A phenylalanine side chain on a target helix is the centre of this site, and residues from all over the binder gather around it. The target is nitrate reductase from Rhizobiaceae, possibly only one domain of it, and the binder is a nanobody, a single antibody domain that binds mainly through three loops, CDR1 to CDR3. Structures and binding changes alike are computed by a model that judges predicted interfaces; none is measured.

Target sequence: MNPLSRGSGGLLGRTREIKAWTRDIFNLPEDALVSVNELACHLPGCPPKETVVLMMFSDQTVQVSIHKAILEVTKEDISRTFSAAAANSN

Starting nanobody: QVQLQESGGGLVEAGGSLRLSCLGSGLVESAMAVGWFRQAPGKEREFVASIYLRSGITNYADSVKGRFTISRDNAKNTVYLQMSSLKPEDTAVYYCAGLDWSLRFVWGQGTQVTVSS

Predicted structure:
Amino acid sequence: MNPLSRGSGGLLGRTREIKAWTRDIFNLPEDALVSVNELACHLPGCPPKETVVLMMFSDQTVQVSIHKAILEVTKEDISRTFSAAAANSN
Amino acid sequence: QVQLQESGGGLVEAGGSLRLSCLGSGLVESAMAVGWFRQAPGKEREFVASIYLRSGITNYADSVKGRFTISRDNAKNTVYLQMSSLKPEDTAVYYCAGLDWSLRFVWGQGTQVTVSS
């Protein structure tokens, strides 16, 4: 909504890149949908921004969270989902 | 219901090579990715390598880059870790782990790799 933000065009572009990277890394089927959203939290202890990637299949939805703003997300962040999830496993 | 079975561990001299295998019935249908982790005595388990089964995209820990290669044979429901230029510090129990499409892990029982100097 900020008209001075160069990120409006860059945000859409990075969003498309994140979707493409997600489809490539996970080799998603044609009928899977990918959604990319940015969440902001101003509460104490929250990460300031978080990128949420949803992979929506006919029978389930898979969510991956990256503690970065959309413009800061890299392909490596998505590719490293395996190692990040293992670090948090019981 | 997927169970992972590691094999290929053993004793090898420094500079040698060893190939680990990870077999899981229905692995390709059930898992998004498979990886190898290792744990040396008195140390925390550490990531070694991973592969996304459908895309073939790989990741490696810095300590093994250039020496280890992860690969897959989807027709055999098997993932391999080819270890070359082995060092005594590679001595550990190696675990295969699968990450399912619900982001839950399935772990194997581990296979011992011992590298003698």

Residues are counted straight along each chain shown, not by an antibody scheme. The central phenylalanine is the target's Phe82. In the starting design it is met by the binder's Ala33, Phe37, Phe47, Ser50, Leu99 and Phe105. Close by lie the target's Ala85 and Ala86, on the same helix. A second patch holds the target's Asp24, Ile25 and Phe26, followed by the Asn27 loop, and it faces CDR2 along with Met32 and Trp101. Strand residues Phe57 and Val62 of the target meet the tip of CDR3. The site is therefore largely greasy, with exposed backbone that can take hydrogen bonds.

## A33G

The first edit, A33G, shortens a CDR1 side chain, and predicted binding is much stronger. Ala33 rests against the target's Phe82; Gly33 hardly reaches it. In exchange, the binder's Tyr52 now packs against Phe82, perhaps because the smaller residue leaves it room. Asn59 loses its hydrogen bond to the backbone of Ser79, and Phe105 its contact with Ser89, so the gain comes despite some losses. The mutant becomes the best design so far.

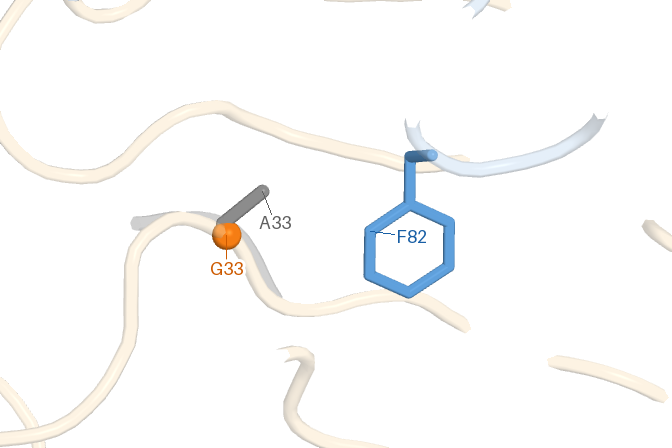
A33G beside the target's Phe82, with the old side chain in gray, the new one in orange and the target in blue. In every panel, a dashed line is a polar contact in that particular model; the text goes by what most predictions agree on, which may be fewer bonds.

## F105L

F105L replaces an aromatic CDR3 side chain with a smaller, aliphatic one. Computed binding goes down sharply, and the edit is dropped. Leu105 still touches the same target residues as Phe105 did: Phe82, Ala85 and Ala86. What differs is the ring, and its loss may cost contact quality that a list of neighbours cannot show. Nearby, Phe47 lets go of Ser83, Leu99 of Ala85, and Tyr52 of a hydrogen bond to the backbone of Thr81, while Asn59 regains its bond to the backbone of Ser79.

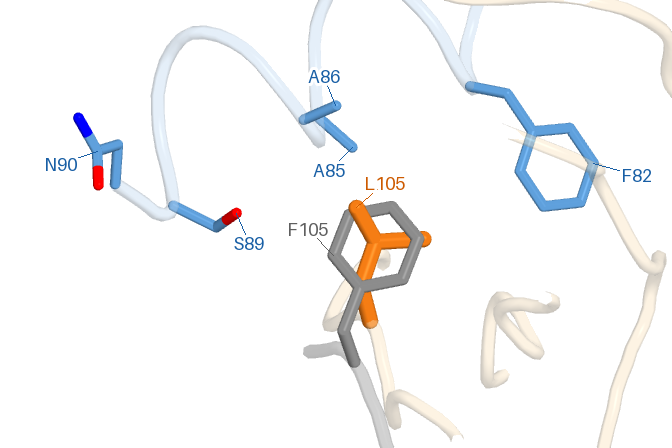
F105L, with the target's Phe82, Ala85, Ala86, Ser89 and Asn90.

## S50M + R54M

Two CDR2 edits, S50M + R54M, come together here, and predicted binding is much weaker. In the best design so far, which stays in place, the small Ser50 sits against the target's Phe82, while Arg54 packs on Asn27 and bonds to it through its own backbone. The model finds no dependable placement for the mutant, so its contacts are unknown. Added bulk at 50 or lost charge at 54 could each be at fault; the pair cannot say which.

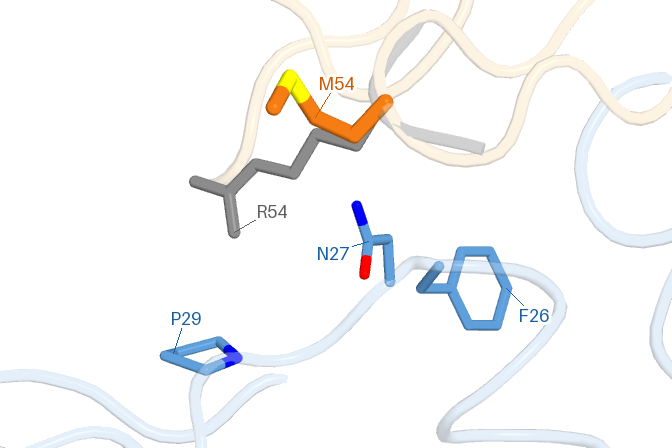
R54M laid onto the earlier design's pose, with the target's Phe26, Asn27 and Pro29.

## M32L + I57T

This mutant joins a CDR1 edit to a CDR2 edit, M32L + I57T. Its computed binding is far lower, and neither change is kept. Met32 packs on the target's Phe26, and Ile57 on Asp24 and Ile25. With both altered, no reliable pose emerges. Threonine is more polar than isoleucine, which may suit the greasy Ile25 less well, but the share owed to M32L remains open.

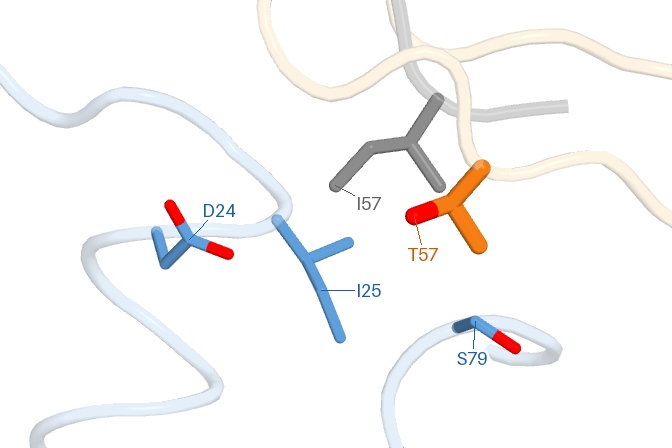
I57T, with the target's Asp24, Ile25 and Ser79.

## W101F

W101F trades the large double ring near the tip of CDR3 for a single one, and predicted binding weakens greatly. Trp101 spans the target's Phe26, Leu28 and Phe57, linking the loop patch to the strand. Phenylalanine is still aromatic but smaller, so it may be unable to cover the same ground. The mutant's own pose is too uncertain to confirm this, and the best design so far keeps its tryptophan.

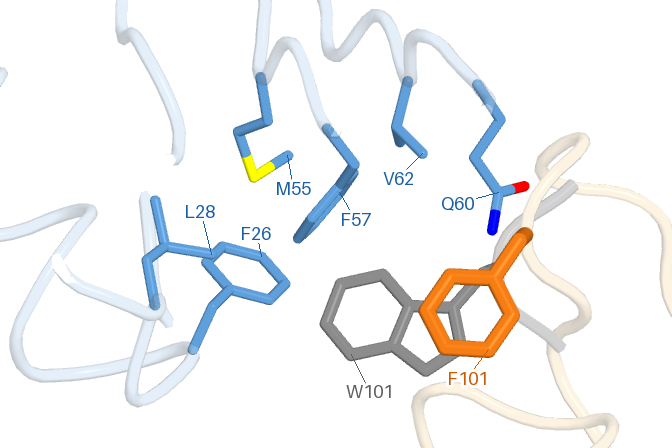
W101F, with the target's Phe26, Leu28, Met55, Phe57, Gln60 and Val62.

## S50F

S50F puts a large aromatic ring where CDR2 has a small serine. The result is much weaker predicted binding, and Ser50 stays. Packing more aromatic surface against the target's Phe82 might sound attractive, yet the model cannot settle the mutant into a trustworthy pose. Ser50 already lies against that ring, so a likely reason is crowding. Here the edit stands alone, so the loss belongs to position 50.

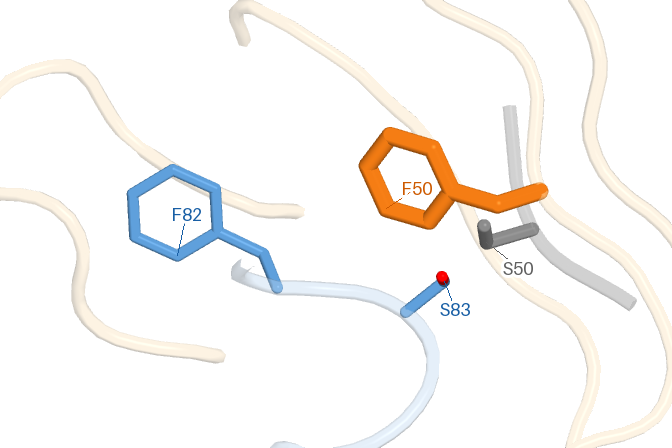
S50F, with the target's Phe82 and Ser83.

## E29S

E29S removes a negative charge from CDR1, at a position with no steady contact to the target before or after. Even so, computed binding drops a long way, and the edit is not carried forward. The one recorded difference is that Leu99 of the binder no longer packs on the target's Ala85. That seems too little to account for so large a fall, and the contacts leave it unexplained.

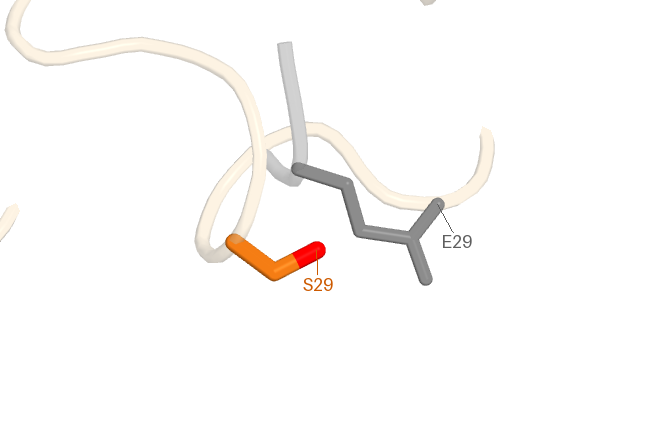
E29S in CDR1, where no target residue is close enough to be drawn.

## N59V

N59V swaps a polar side chain at the end of CDR2 for a greasy one of similar size. Predicted binding is stronger, and this mutant becomes the best design so far. Asn59 both packs on the target's Ser79 and hydrogen-bonds to it; Val59 keeps only the packing. Elsewhere, Arg54's side chain gains a hydrogen bond to the backbone of Phe26. Valine may simply pay less to leave water than asparagine does, which could outweigh the lost bond.

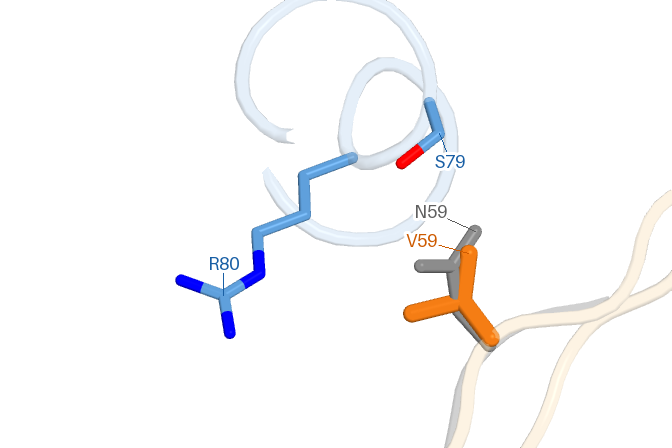
N59V, with the target's Ser79 and Arg80.

## W101F with Val59 in place

The W101F edit returns, now on the design that carries Val59. Again computed binding falls steeply, and Trp101 is retained. It still packs on the target's Phe26, Leu28 and Phe57 before the change, and once more the phenylalanine version has no pose worth reading in detail. The same loss on two backgrounds strengthens the inference that the size of tryptophan matters here, beyond its being aromatic.

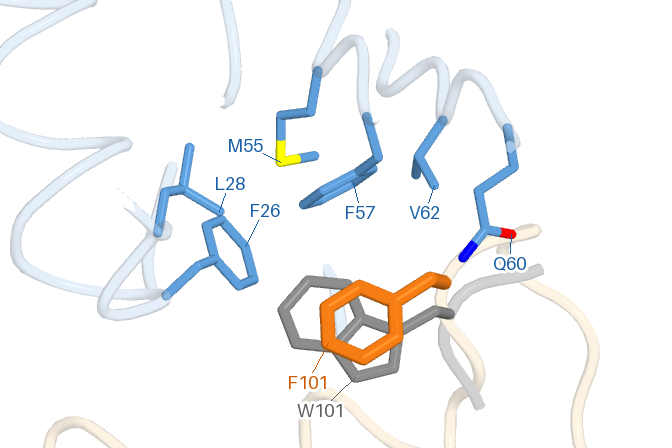
W101F on the Val59 background, with the target's Phe26, Leu28, Met55, Phe57, Gln60 and Val62.

## G33P + G35P

G33P + G35P places two prolines in and beside the CDR1 stretch that passes Phe82. Predicted binding is much weaker, so both glycines remain. Each of them only grazes the target's Phe82, and the mutant yields no firm pose. Proline is bulkier than glycine, and at 33 even alanine is predicted to be worse than glycine, so lack of space is a fair guess. How the harm divides between the two positions is unknown.

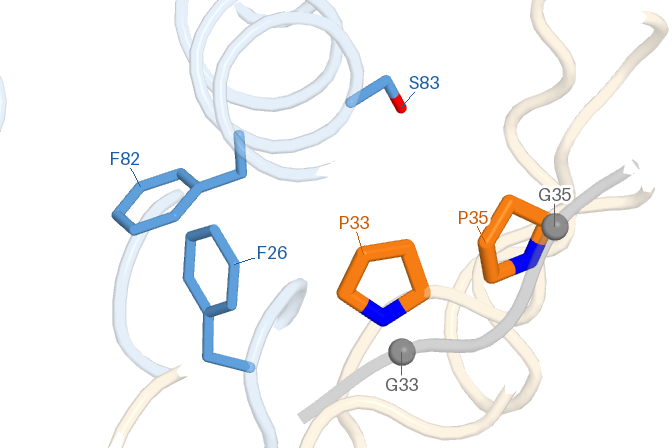
G33P and G35P, with the target's Phe26, Phe82 and Ser83.

## S55N + I57F

In CDR2, S55N + I57F enlarges two neighbouring side chains at once. Computed binding is far lower, and the pair is set aside. Ser55 hydrogen-bonds through its side chain to the backbone of the target's Ile25, and Ile57 packs on Asp24 and Ile25. The mutant's placement is unclear, so the fate of these contacts cannot be read. Extra size in a close-fitting spot may be the trouble, from either edit or both.

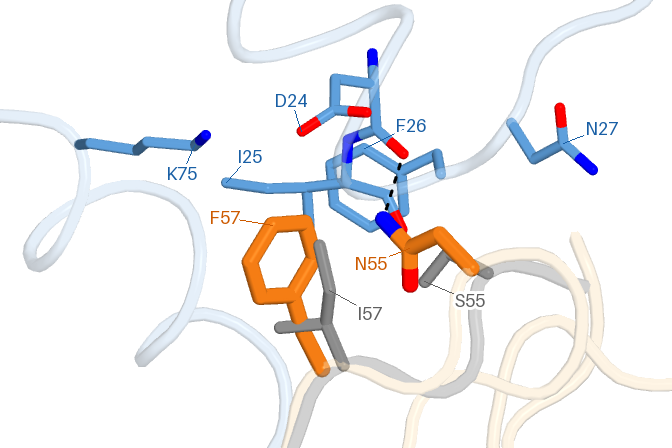
S55N and I57F, with the target's Asp24, Ile25, Phe26, Asn27 and Lys75.

## L103W

L103W sets a second tryptophan near the tip of CDR3, and predicted binding is much weaker despite a wealth of new contacts. Leu103 packs only on the target's Val62; Trp103 reaches Phe26, Met55, Val62, Val64 and Ala85. But Phe47 leaves Phe82, Tyr52 loses its bond to the backbone of Thr81, and Arg54 its bond to the backbone of Phe26. The binder's Lys65 also comes near the target's Arg80, like charge facing like. The bulky ring may gain its own contacts at its neighbours' expense. Leu103 stays.

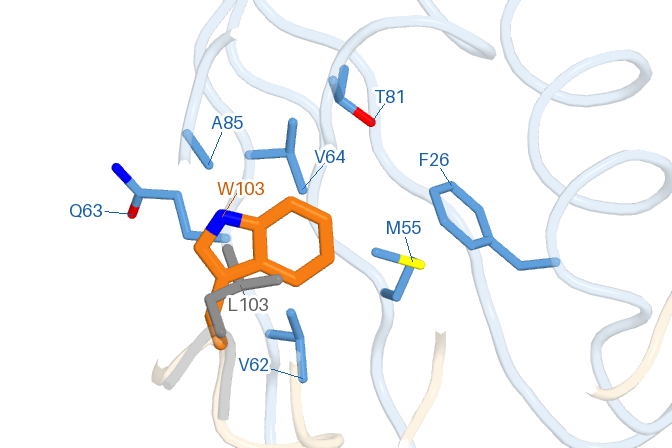
L103W, with the target's Phe26, Met55, Val62, Gln63, Val64, Thr81 and Ala85.

## F105L with Val59 in place

F105L is tried again, this time beside Val59, and computed binding once more goes down by a wide margin. As before, leucine touches the target's Phe82, Ala85 and Ala86, just as phenylalanine does. Phe47 again loses Ser83, and the side chains of Tyr52 and Arg54 lose hydrogen bonds to the backbones of Phe82 and Phe26. The repeat supports an aromatic ring at 105, which the best design so far keeps.

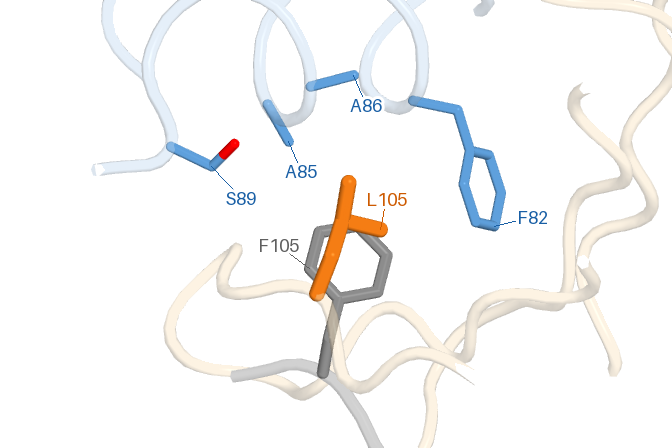
F105L on the Val59 background, with the target's Phe82, Ala85, Ala86 and Ser89.

## A31F

A31F adds a large ring to CDR1, at a position that has no steady contact with the target. Predicted binding is essentially unchanged, and the edit is not adopted. Phe31 finds no lasting partner on the target either, which fits the flat result. Arg54 does lose its hydrogen bond to the backbone of Phe26, with no clear predicted cost.

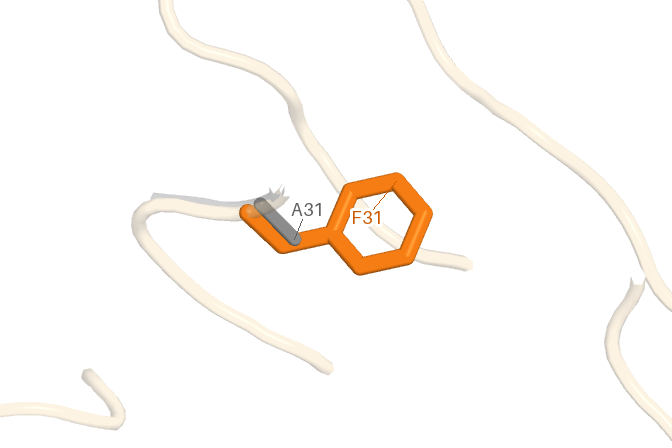
A31F in CDR1, where no target residue is close enough to be drawn.

## L99F

L99F widens a CDR3 side chain next to the central ring, and predicted binding is far weaker. Leu99 packs on the target's Phe82 and Ala85; Phe99 keeps only Phe82, and the whole pose shifts. Phe37, Phe47 and Ser50 of the binder all come away from Phe82. New contacts appear, with Met32 on Phe82, Val59 on Arg80 and Arg45 bonding to the backbone of Ser89, but they do not make up the difference. The larger ring probably pushes its neighbours aside, and Leu99 is kept.

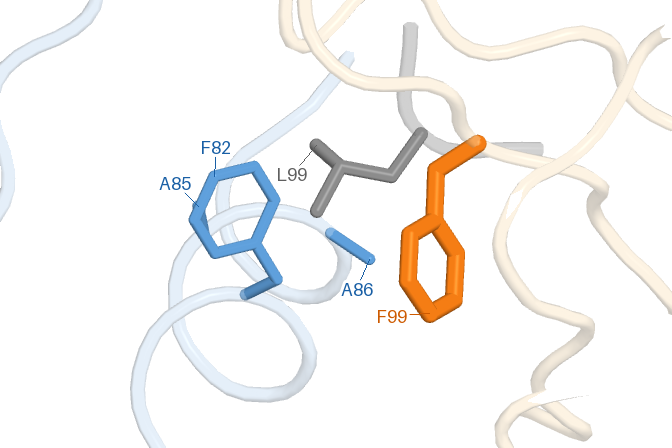
L99F, with the target's Phe82, Ala85 and Ala86.

## V28T + M32L

V28T + M32L changes two CDR1 positions, and computed binding falls heavily. Residue 28 has no steady target contact in either form, and Leu32 packs on the target's Phe26 just as Met32 does. The differences lie further off: Phe47 loses Phe82, and the side chains of Tyr52 and Arg54 lose bonds to the backbones of Thr81 and Phe26, while Phe105 gains Ser89. Why these edits would cause that is not evident, nor is which one matters. Both are left out.

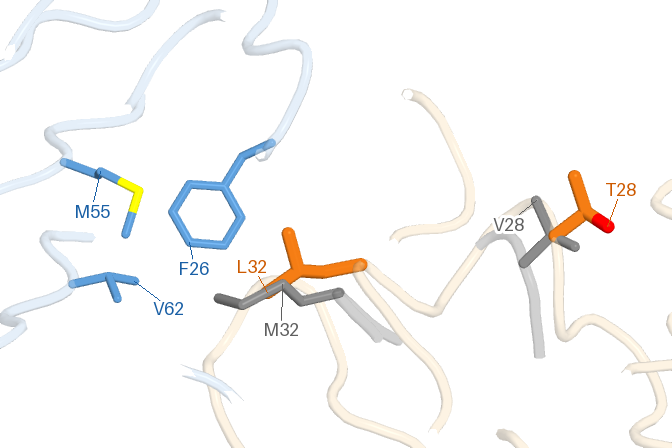
V28T and M32L, with the target's Phe26, Met55 and Val62.

## V34A + I57V

V34A + I57V trims two greasy side chains, one in CDR1 and one in CDR2. Predicted binding is stronger, and the mutant becomes the best design so far. Residue 34 only brushes the target's Phe82 in both forms. Ile57 packs on Asp24 and Ile25, whereas Val57 just grazes Ile25, so direct contact shrinks. Slimmer side chains may ease the fit around them, but the contacts do not show it, and the gain belongs to the pair.

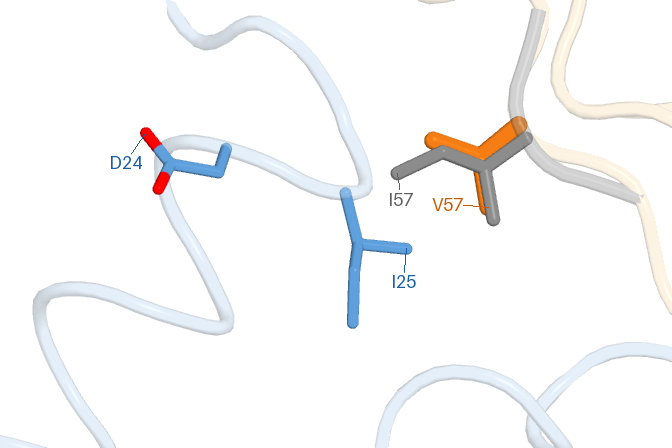
I57V, with the target's Asp24 and Ile25.

## The resulting design

The overall best is this last mutant, which carries A33G, V34A, I57V and N59V. Its predicted binding is much stronger than that of the starting design.

Final nanobody: QVQLQESGGGLVEAGGSLRLSCLGSGLVESAMGAGWFRQAPGKEREFVASIYLRSGVTVYADSVKGRFTISRDNAKNTVYLQMSSLKPEDTAVYYCAGLDWSLRFVWGQGTQVTVSS

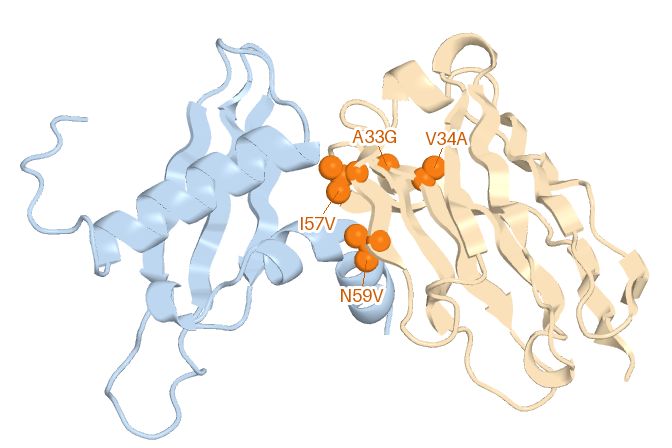
The whole final complex, with the target in pale blue, the binder in pale orange and the side chains that differ from the start as orange spheres.

## What this target wants from a binder

The predictions favor a snug greasy cluster around the target's Phe82. An aromatic ring at 105 is supported twice over leucine. Leucine at 99 is favored over phenylalanine, and small residues are favored at 33 and 50, where added bulk is predicted to hurt. Phe37 and Phe47 complete the cluster, though neither is ever varied.

At the second patch, tryptophan at 101 is favored over phenylalanine on both backgrounds tried, and leucine at 103 over tryptophan. Position 59 favors valine over asparagine against Ser79. Tyr52, Arg54 and Ser55 supply hydrogen bonds to the target's backbone; Tyr52 is never edited, and the other two change only within pairs, so their value is likely rather than shown. Valine at 57 and methionine at 32 likewise rest on paired edits.

What to avoid, on these predictions, is bulk beside Phe82 and the judging of an edit by its new contacts alone: Trp103 gains many and is still predicted to bind worse. Nor is a residue without contacts always free to change, since losing Glu29 is costly for reasons the model's contacts do not reveal.